Substitutions in a nanobody against a tyrosine recombinase domain

The target is a bacterial protein containing a tyrosine recombinase domain. Its site is mostly helical and mixes charged, polar and hydrophobic side chains.

Target sequence: MAFQKGENPHRPIAGSTIKVEPIRDKKAIVRIKKILANHPRDLCLFTVGINTAYRANELLSLRVGQVKGLQIGDVLELKQSKTHKYRPVTLNATAVAAIQNLLQASELREDDFLFSGQRGVLTVPTVSTLVKSWCQNVGLRGNYGSHTLRKTWGYWQRVERGTSIPLLMEAFGHATQRQTLSYLGIQSDEIAEIYSFEL

Starting binder, a nanobody: QVQLQESGGGLVQPGGSLRLSCAASGFTLDEYTMSWVRQAPGEGREWVSTIIEFIGMTYYADSVKGRFTIARDNVKNTLYLLMDSLKSDDTAVYYCARQAFLSPDFDYWGQGTQVTVSS

Predicted structure:
Amino acid sequence: MAFQKGENPHRPIAGSTIKVEPIRDKKAIVRIKKILANHPRDLCLFTVGINTAYRANELLSLRVGQVKGLQIGDVLELKQSKTHKYRPVTLNATAVAAIQNLLQASELREDDFLFSGQRGVLTVPTVSTLVKSWCQNVGLRGNYGSHTLRKTWGYWQRVERGTSIPLLMEAFGHATQRQTLSYLGIQSDEIAEIYSFEL
Amino acid sequence: QVQLQESGGGLVQPGGSLRLSCAASGFTLDEYTMSWVRQAPGEGREWVSTIIEFIGMTYYADSVKGRFTIARDNVKNTLYLLMDSLKSDDTAVYYCARQAFLSPDFDYWGQGTQVTVSS
């Protein structure tokens, strides 16, 4: 396939051409939550992001009215911007607490965006900058950005829960296994370990 | 090594109070969501209360709301359940439990402490 001009890998938007990493270290996730503990918006963005697998633009579309009053175990549905399909997500205790903490710490109205900045809603580039900064502040090396949140969810579904590829395809809204596999953070040493089993 | 050890149970009259303790070792208590779960004789386990990691937001089952208070002391690395206005229905073995990483499941449980509410 010939390289097209609009697909130049040297374009200034590096995040669109370089793979971002999931957070593969449980202690790093804990440390990020610790540094964000007194920053309700950022803690909520991080926490909901790694617990729901929504894309950054989908997280940023959330309105207070959509999440106000949700209880542990309730379902949050957002229309996927690329597929026009609704993706139901059952909210766990950690996500609900982060949302309630943010709502209690702020004077947001039901029509307001849940995640606001100085000029209204945050942007996806700002989320990428925040995630990169959080990862750097806890000593993570690698390329991190807005997709890190969704990839972190996928990685831990694979390594901790053993969640099947078909379920992950459904959760991510992917048409192919290749798309889903790209979110699972498989490393070469994990592939090498497959061969250590002796028969 | 992660360990949870409950204490403070006992026999109490209806309307009385107890404070349960859960000493945690092998991890920092406020870095995990922690819960109290109880089991009455011949019944399944019933969720009682939860305190959320870092934030410290608390949640209670309807059956105990307004009567029980979950708290944590990060200096002592100890979880508490303050139980007031105890009823005979509160008779159970009370367990503290640590929520597993990115999961609604509990990965560690204590041995339990018996609470008996009777005249």
């Amino acid at each position: 396939m010939a390289f097209q001009k609009g697909e130049n890998p040297h374009r200034p938007i590096a995040g669109s051409t370089i793979k971002v990493e999931p957070i593969r270290d449980k202690k790093a996730i804990v440390r990020i939550k610790k540094i964000l503990a007194n920053h309700p918006r950022d803690l909520c963005l991080f926490t909901v992001g790694i617990n729901t697998a929504y894309r950054a633009n989908e997280l940023l579309s959330l309105r207070v009215g959509q999440v106000k009053g949700l209880q542990i175990g309730d379902v949050l549905e957002l229309k996927q911007s690329k597929t026009h399909k609704y993706r139901p997500v059952t909210l766990n205790a950690t996500a609900v607490a982060a949302i309630q903490n943010l709502l209690q710490a702020s004077e947001l109205r039901e029509d307001d965006f849940l995640f606001s900045g100085q000029r209204g809603v945050l942007t996806v580039p700002t989320v990428s900058t925040l995630v990169k900064s959080w990862c750097q502040n806890v000593g993570l090396r690698g390329n991190y950005g807005s997709h890190t949140l969704r990839k972190t969810w996928g990685y831990w579904q694979r390594v901790e829960r053993g969640t099947s590829i078909p379920l992950l395809m459904e959760a991510f809204g992917h048409a192919t296994q290749r798309q889903t596999l790209s979110y699972l953070g498989i490393q070469s040493d994990e592939i090498a370990e497959i061969y250590s089993f002796e028969l | 090594q992660v360990q949870l050890q409950e204490s403070g149970g006992g026999l109490v009259q209806p309307g009385g109070s107890l404070r349960l303790s859960c000493a945690a070792s092998g991890f920092t208590l406020d870095e995990y969501t922690m819960s109290w779960v109880r089991q009455a004789p011949g019944e399944g386990r019933e969720w009682v209360s939860t305190i959320i990691e870092f934030i410290g937001m608390t949640y209670y089952a309807d059956s105990v709301k307004g009567r029980f208070t979950i708290a944590r002391d990060n200096v002592k690395n100890t979880l508490y359940l303050l139980m007031d206005s105890l009823k005979s229905d509160d008779t159970a073995v009370y367990y503290c439990a640590r929520q597993a990483f990115l999961s609604p499941d509990f990965d560690y449980w204590g041995q339990g402490t018996q609470v008996t509410v009777s005249s």

All structures and binding effects here are computed, and none is measured. Numbering is sequential along each chain and follows no antibody scheme. Each variant is made from and compared with the baseline, the best design so far.

With Y59H and F101E in the binder, predicted binding drops sharply. In the baseline, Y59 in CDR2 touches target I72 and hydrogen-bonds to target Q100, while F101 in CDR3 lies against target K26 and W156. The variant cannot be placed reliably on the target. Glutamate is probably a poor replacement for a ring beside tryptophan, but either substitution could be responsible.

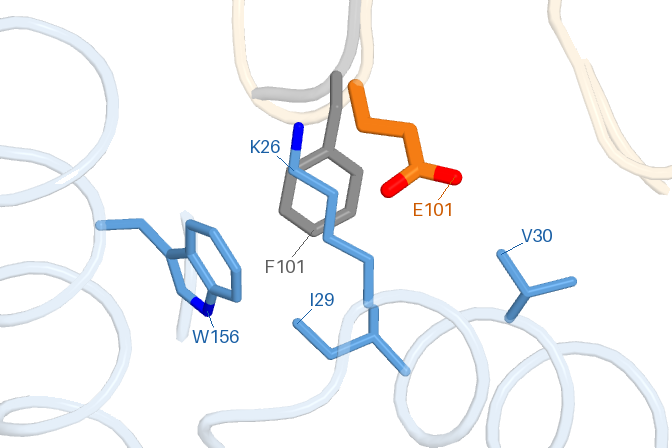
Binder F101E near target K26, I29, V30 and W156, with the old side chain gray, the new one orange and target residues blue. The close-ups each come from a single predicted structure, whose polar contacts are dashed; the text counts only contacts that most of the models share.

For E31D with I55E, the predicted outcome is a large loss of affinity. Binder E31 in CDR1 touches target V30 and forms a salt bridge with K34, and binder I55 in CDR2 rests on target L43, A97 and N101. No dependable pose emerges for the variant. Aspartate keeps the charge at position 31, so the likelier cause is the new charge facing leucine and alanine.

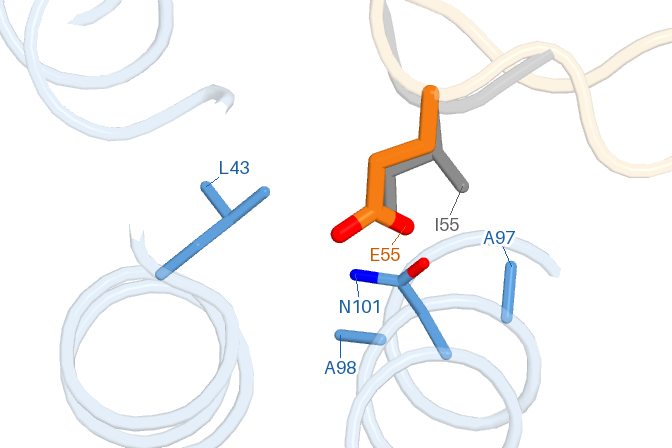
Binder I55E, overlaid on the baseline pose, near target L43, A97, A98 and N101.

I55F is expected to raise affinity, and it enters the baseline. The ring keeps isoleucine's partners and also reaches target T47 and A98, suggesting that this patch has room for a larger hydrophobic group. Nearby, binder E53 gains a hydrogen bond to target T94, and binder F54 trades target V30 for A37 and L43.

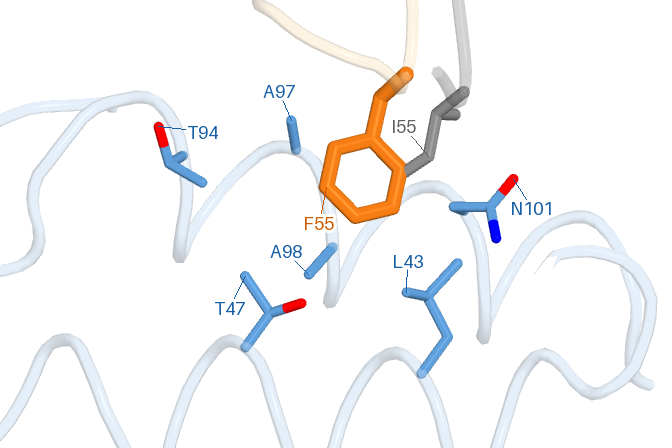
Binder I55F among target L43, T47, A97, A98 and N101.

Comparing M57R plus P104D with the baseline, the predicted advantage goes to the baseline. M57 in CDR2 lies along target A97, Q100 and N101. Arginine hydrogen-bonds to target Q100 and Q104 but loses N101. In CDR3, P104 grazes target R161, whereas aspartate finds no lasting partner. The new hydrogen bonds may not repay the cost of drawing a charged group out of water, or the loop may miss proline's stiffness.

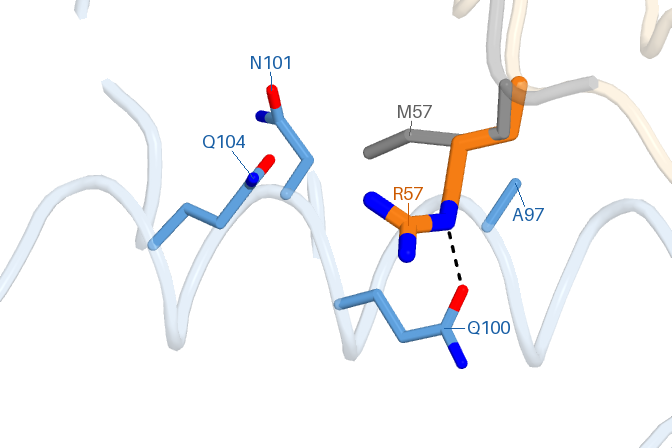
Binder M57R beside target A97, Q100, N101 and Q104.

The variant with I52Y and F101E is computed to be strongly detrimental. Binder I52 in CDR2 sits against target A93 and A97, and binder F101 against target K26, I29 and W156. The variant has no trustworthy pose. Tyrosine may be too bulky against the alanines, and suspicion again falls on F101E, although neither substitution is isolated.

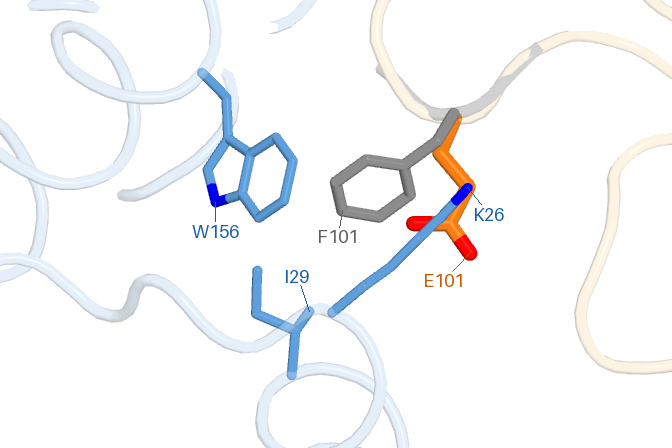
Binder F101E, overlaid on the baseline pose, near target K26, I29 and W156.

With M57F and L102G, modelled binding rises, and both are carried forward. Binder F57 retains target A97, Q100 and N101 and adds Q104. In CDR3, L102 touches target W156, while glycine instead makes a backbone hydrogen bond to target R161. Broader packing, a more flexible loop or both could account for the gain.

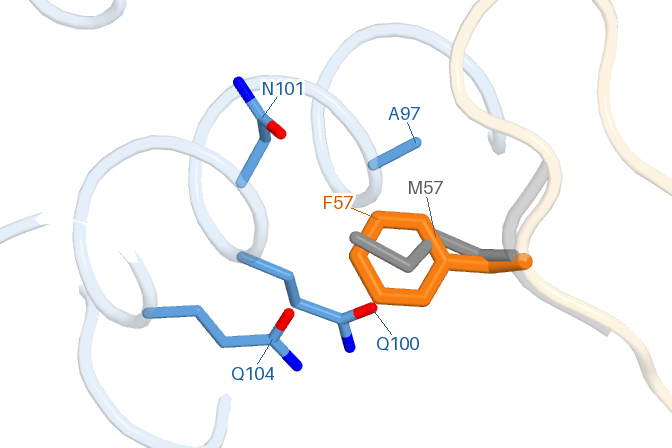
Binder M57F beside target A97, Q100, N101 and Q104.

For F54Y with Y59M, the prediction is a large loss of affinity. Binder Y54 keeps the old ring's contacts with target K33, K34, A37 and L43 and adds a hydrogen bond to the K33 backbone. Binder M59 touches target I72, as Y59 does in this baseline. These CDR2 contacts do not explain the loss.

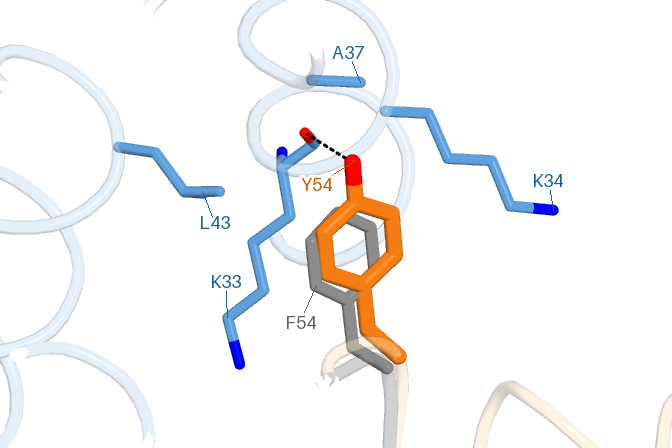
Binder F54Y near target K33, K34, A37 and L43.

F57L and F101P together are expected to lower affinity greatly. Leucine keeps target A97 and Q100 but no longer reaches N101 or Q104. Proline gives up the contacts of binder F101 with target K26 and W156 and only brushes R161. Each substitution removes an aromatic ring, so lost packing is a plausible cause.

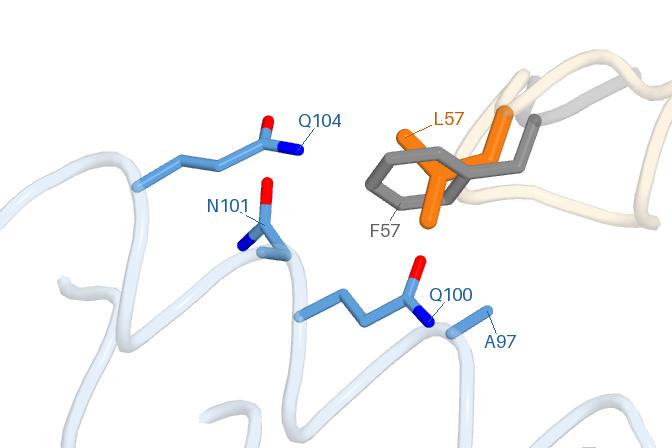
Binder F57L beside target A97, Q100, N101 and Q104.

Between F55E and the baseline, predicted binding favors the baseline. The ring covers target L43, T47, A97, A98 and N101, whereas glutamate scarcely reaches L43. The binder shifts, its Y32 gaining a hydrogen bond to target E160 and its E31 losing the salt bridge to target K34. Alongside I55F, this suggests that position 55 needs a hydrophobic side chain.

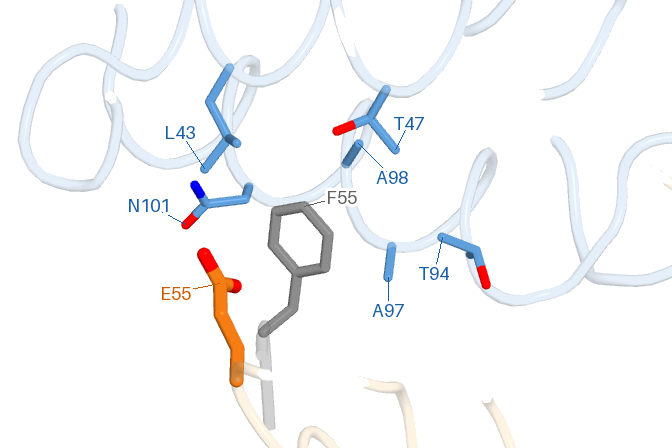
Binder F55E near target L43, T47, A97, A98 and N101.

The computed verdict on F54L with Q99E is strongly beneficial, and the pair joins the baseline. Leucine keeps target K33 and exchanges K34, A37 and L43 for V30. In CDR3, Q99 has no stable partner, but glutamate hydrogen-bonds to target N92, T94 and the backbone of A93. These residues lie at the start of a helix, where a negative charge is often welcome.

The pose moves as well. In CDR1, binder E31 leaves target K34 for K27, while binder Y32 and T33 hydrogen-bond to target E160 and T94, respectively. This variant alone cannot divide the credit between its substitutions.

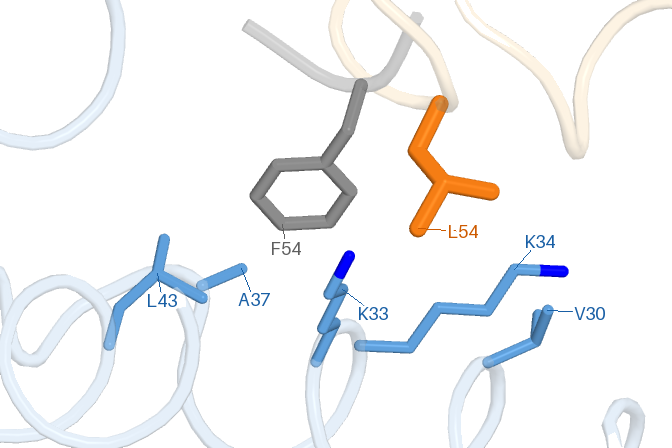
Binder F54L near target V30, K33, K34, A37 and L43.

With E99N, predicted binding falls steeply. Asparagine is shorter and neutral, and it holds none of glutamate's bonds to target N92, A93 and T94. The pose shifts, returning binder E31 from target K27 to K34. Since binder L54 is still present, E99 appears important in its own right, probably through both reach and charge, as the original glutamine also lacks these bonds.

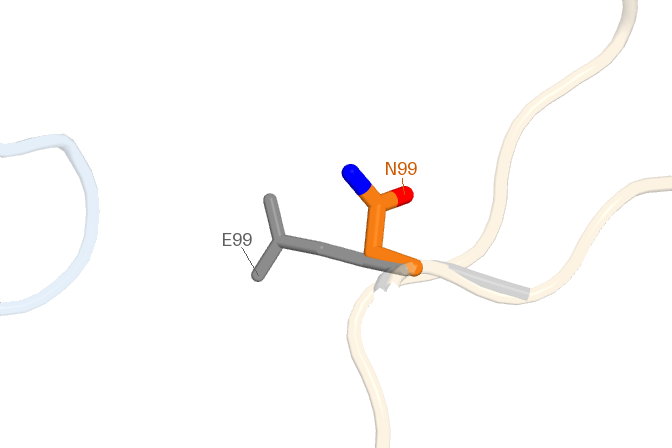
Binder E99N, with the old binder overlaid on the new pose and no target residue near enough to draw.

For Y32F with S103G, the predicted result is a large loss of affinity. Binder Y32 touches target K26 and hydrogen-bonds to E160, while phenylalanine, lacking the hydroxyl, holds neither. S103 in CDR3 hydrogen-bonds to target R161 and, through its backbone, to N92, while glycine only skims R161. The binder also moves, and the polar contacts lost at either position may be why.

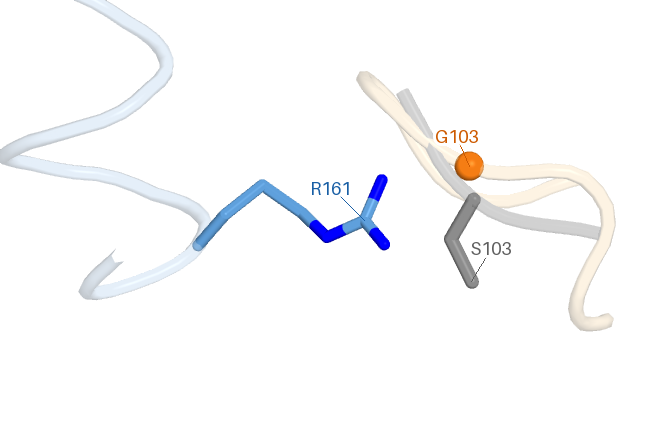
Binder S103G near target R161, with the old binder overlaid on the new pose.

Y32D and T33A are expected to weaken binding greatly. Aspartate loses tyrosine's contacts with target K26 and E160, and may be repelled by the latter. Alanine cannot make threonine's hydrogen bond to target T94 and sits only lightly against A93 and T94. Binder F55 picks up target A97, A98 and N101, apparently without making up the difference.

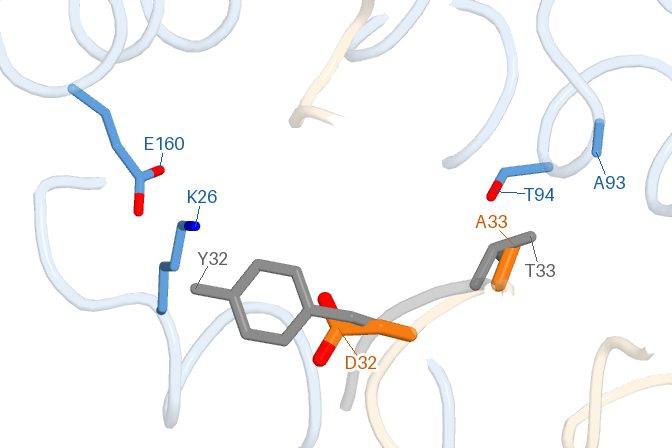
Binder Y32D and T33A near target K26, A93, T94 and E160.

Setting T33V plus Y59F against the baseline gives the baseline a wide predicted advantage. Both substitutions remove a hydroxyl while roughly preserving shape. Valine loses the hydrogen bond to target T94. Phenylalanine keeps target I72 and A97 and adds V96, but loses the bond to Q100. Binder E99 also loses its bond to target N92. Shape alone seems insufficient for at least one of the substituted positions.

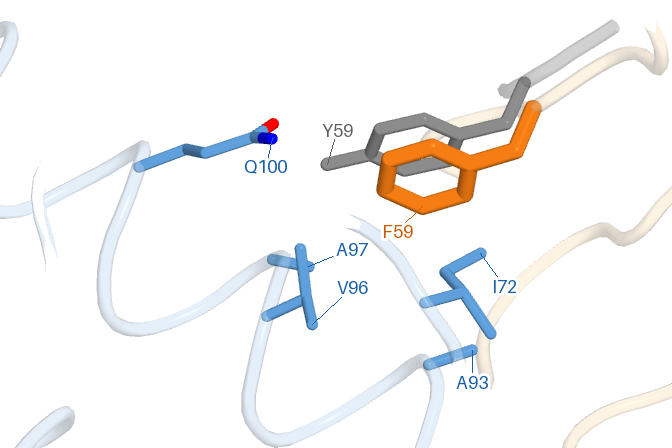
Binder Y59F near target I72, A93, V96, A97 and Q100.

The E31D variant is computed to be about neutral, so the baseline stays. Aspartate preserves the salt bridge to target K27 and the contact with V30. Its backbone bond to target K26 disappears, as does the bond from binder Y32 to target E160. Charge may matter more than length here, and that Y32 bond alone is unlikely to explain the earlier losses.

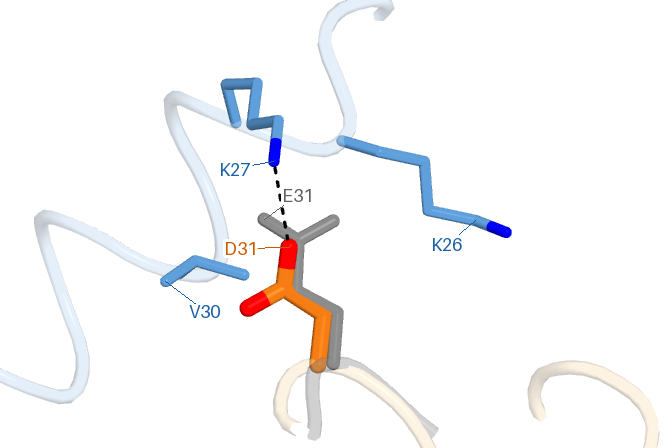
Binder E31D beside target K26, K27 and V30.

With E53R, modelled binding drops sharply. E53 in CDR2 forms a salt bridge with target K33 and touches T94, whereas the variant has no reliable placement. Reversing the charge probably turns attraction to this lysine-rich helix into repulsion.

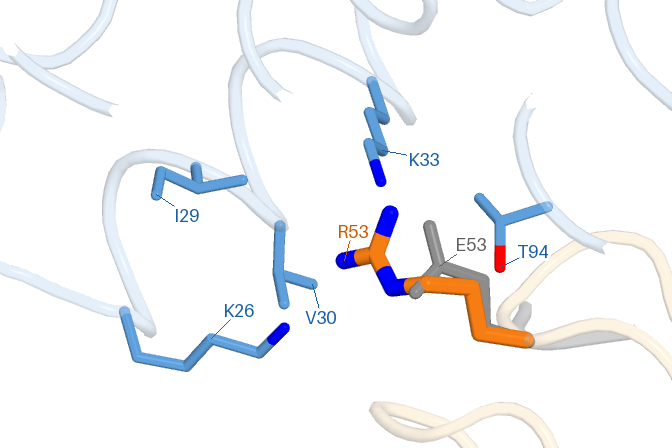
Binder E53R, overlaid on the baseline pose, near target K26, I29, V30, K33 and T94.

The best design carries F54L, I55F, M57F, Q99E and L102G. It is predicted to bind far better than the start, with a confidently modelled interface.

Final sequence: QVQLQESGGGLVQPGGSLRLSCAASGFTLDEYTMSWVRQAPGEGREWVSTIIELFGFTYYADSVKGRFTIARDNVKNTLYLLMDSLKSDDTAVYYCAREAFGSPDFDYWGQGTQVTVSS

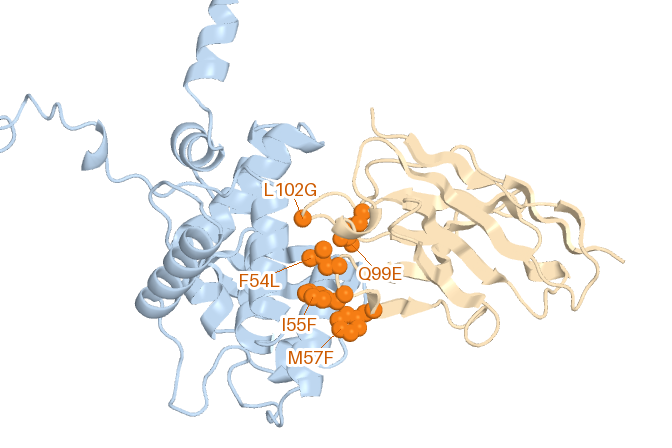
The final complex, with the target pale blue, the binder pale orange and side chains that differ from the start as orange spheres.

The predictions favor a binder with glutamate at 53, facing target K33, and at 99, facing target N92 to T94, along with phenylalanine at 55 near target L43. Single substitutions support each of these choices. At binder position 31, either acidic residue serves against target K27.

Paired substitutions give less certain support to the rest. For packing, they favor binder L54 against target V30 and K33, binder F57 against target N101, and binder F101 against target I29, I50 and W156. They also favor binder G102, whose backbone ends up bonded to target N51 and W153, and keeping the hydroxyl-bearing binder residues Y32, T33, Y59 and S103. In the binder, the predictions argue against a positive charge at 53, a negative charge at 55 and probably at 101, and a short neutral side chain at 99.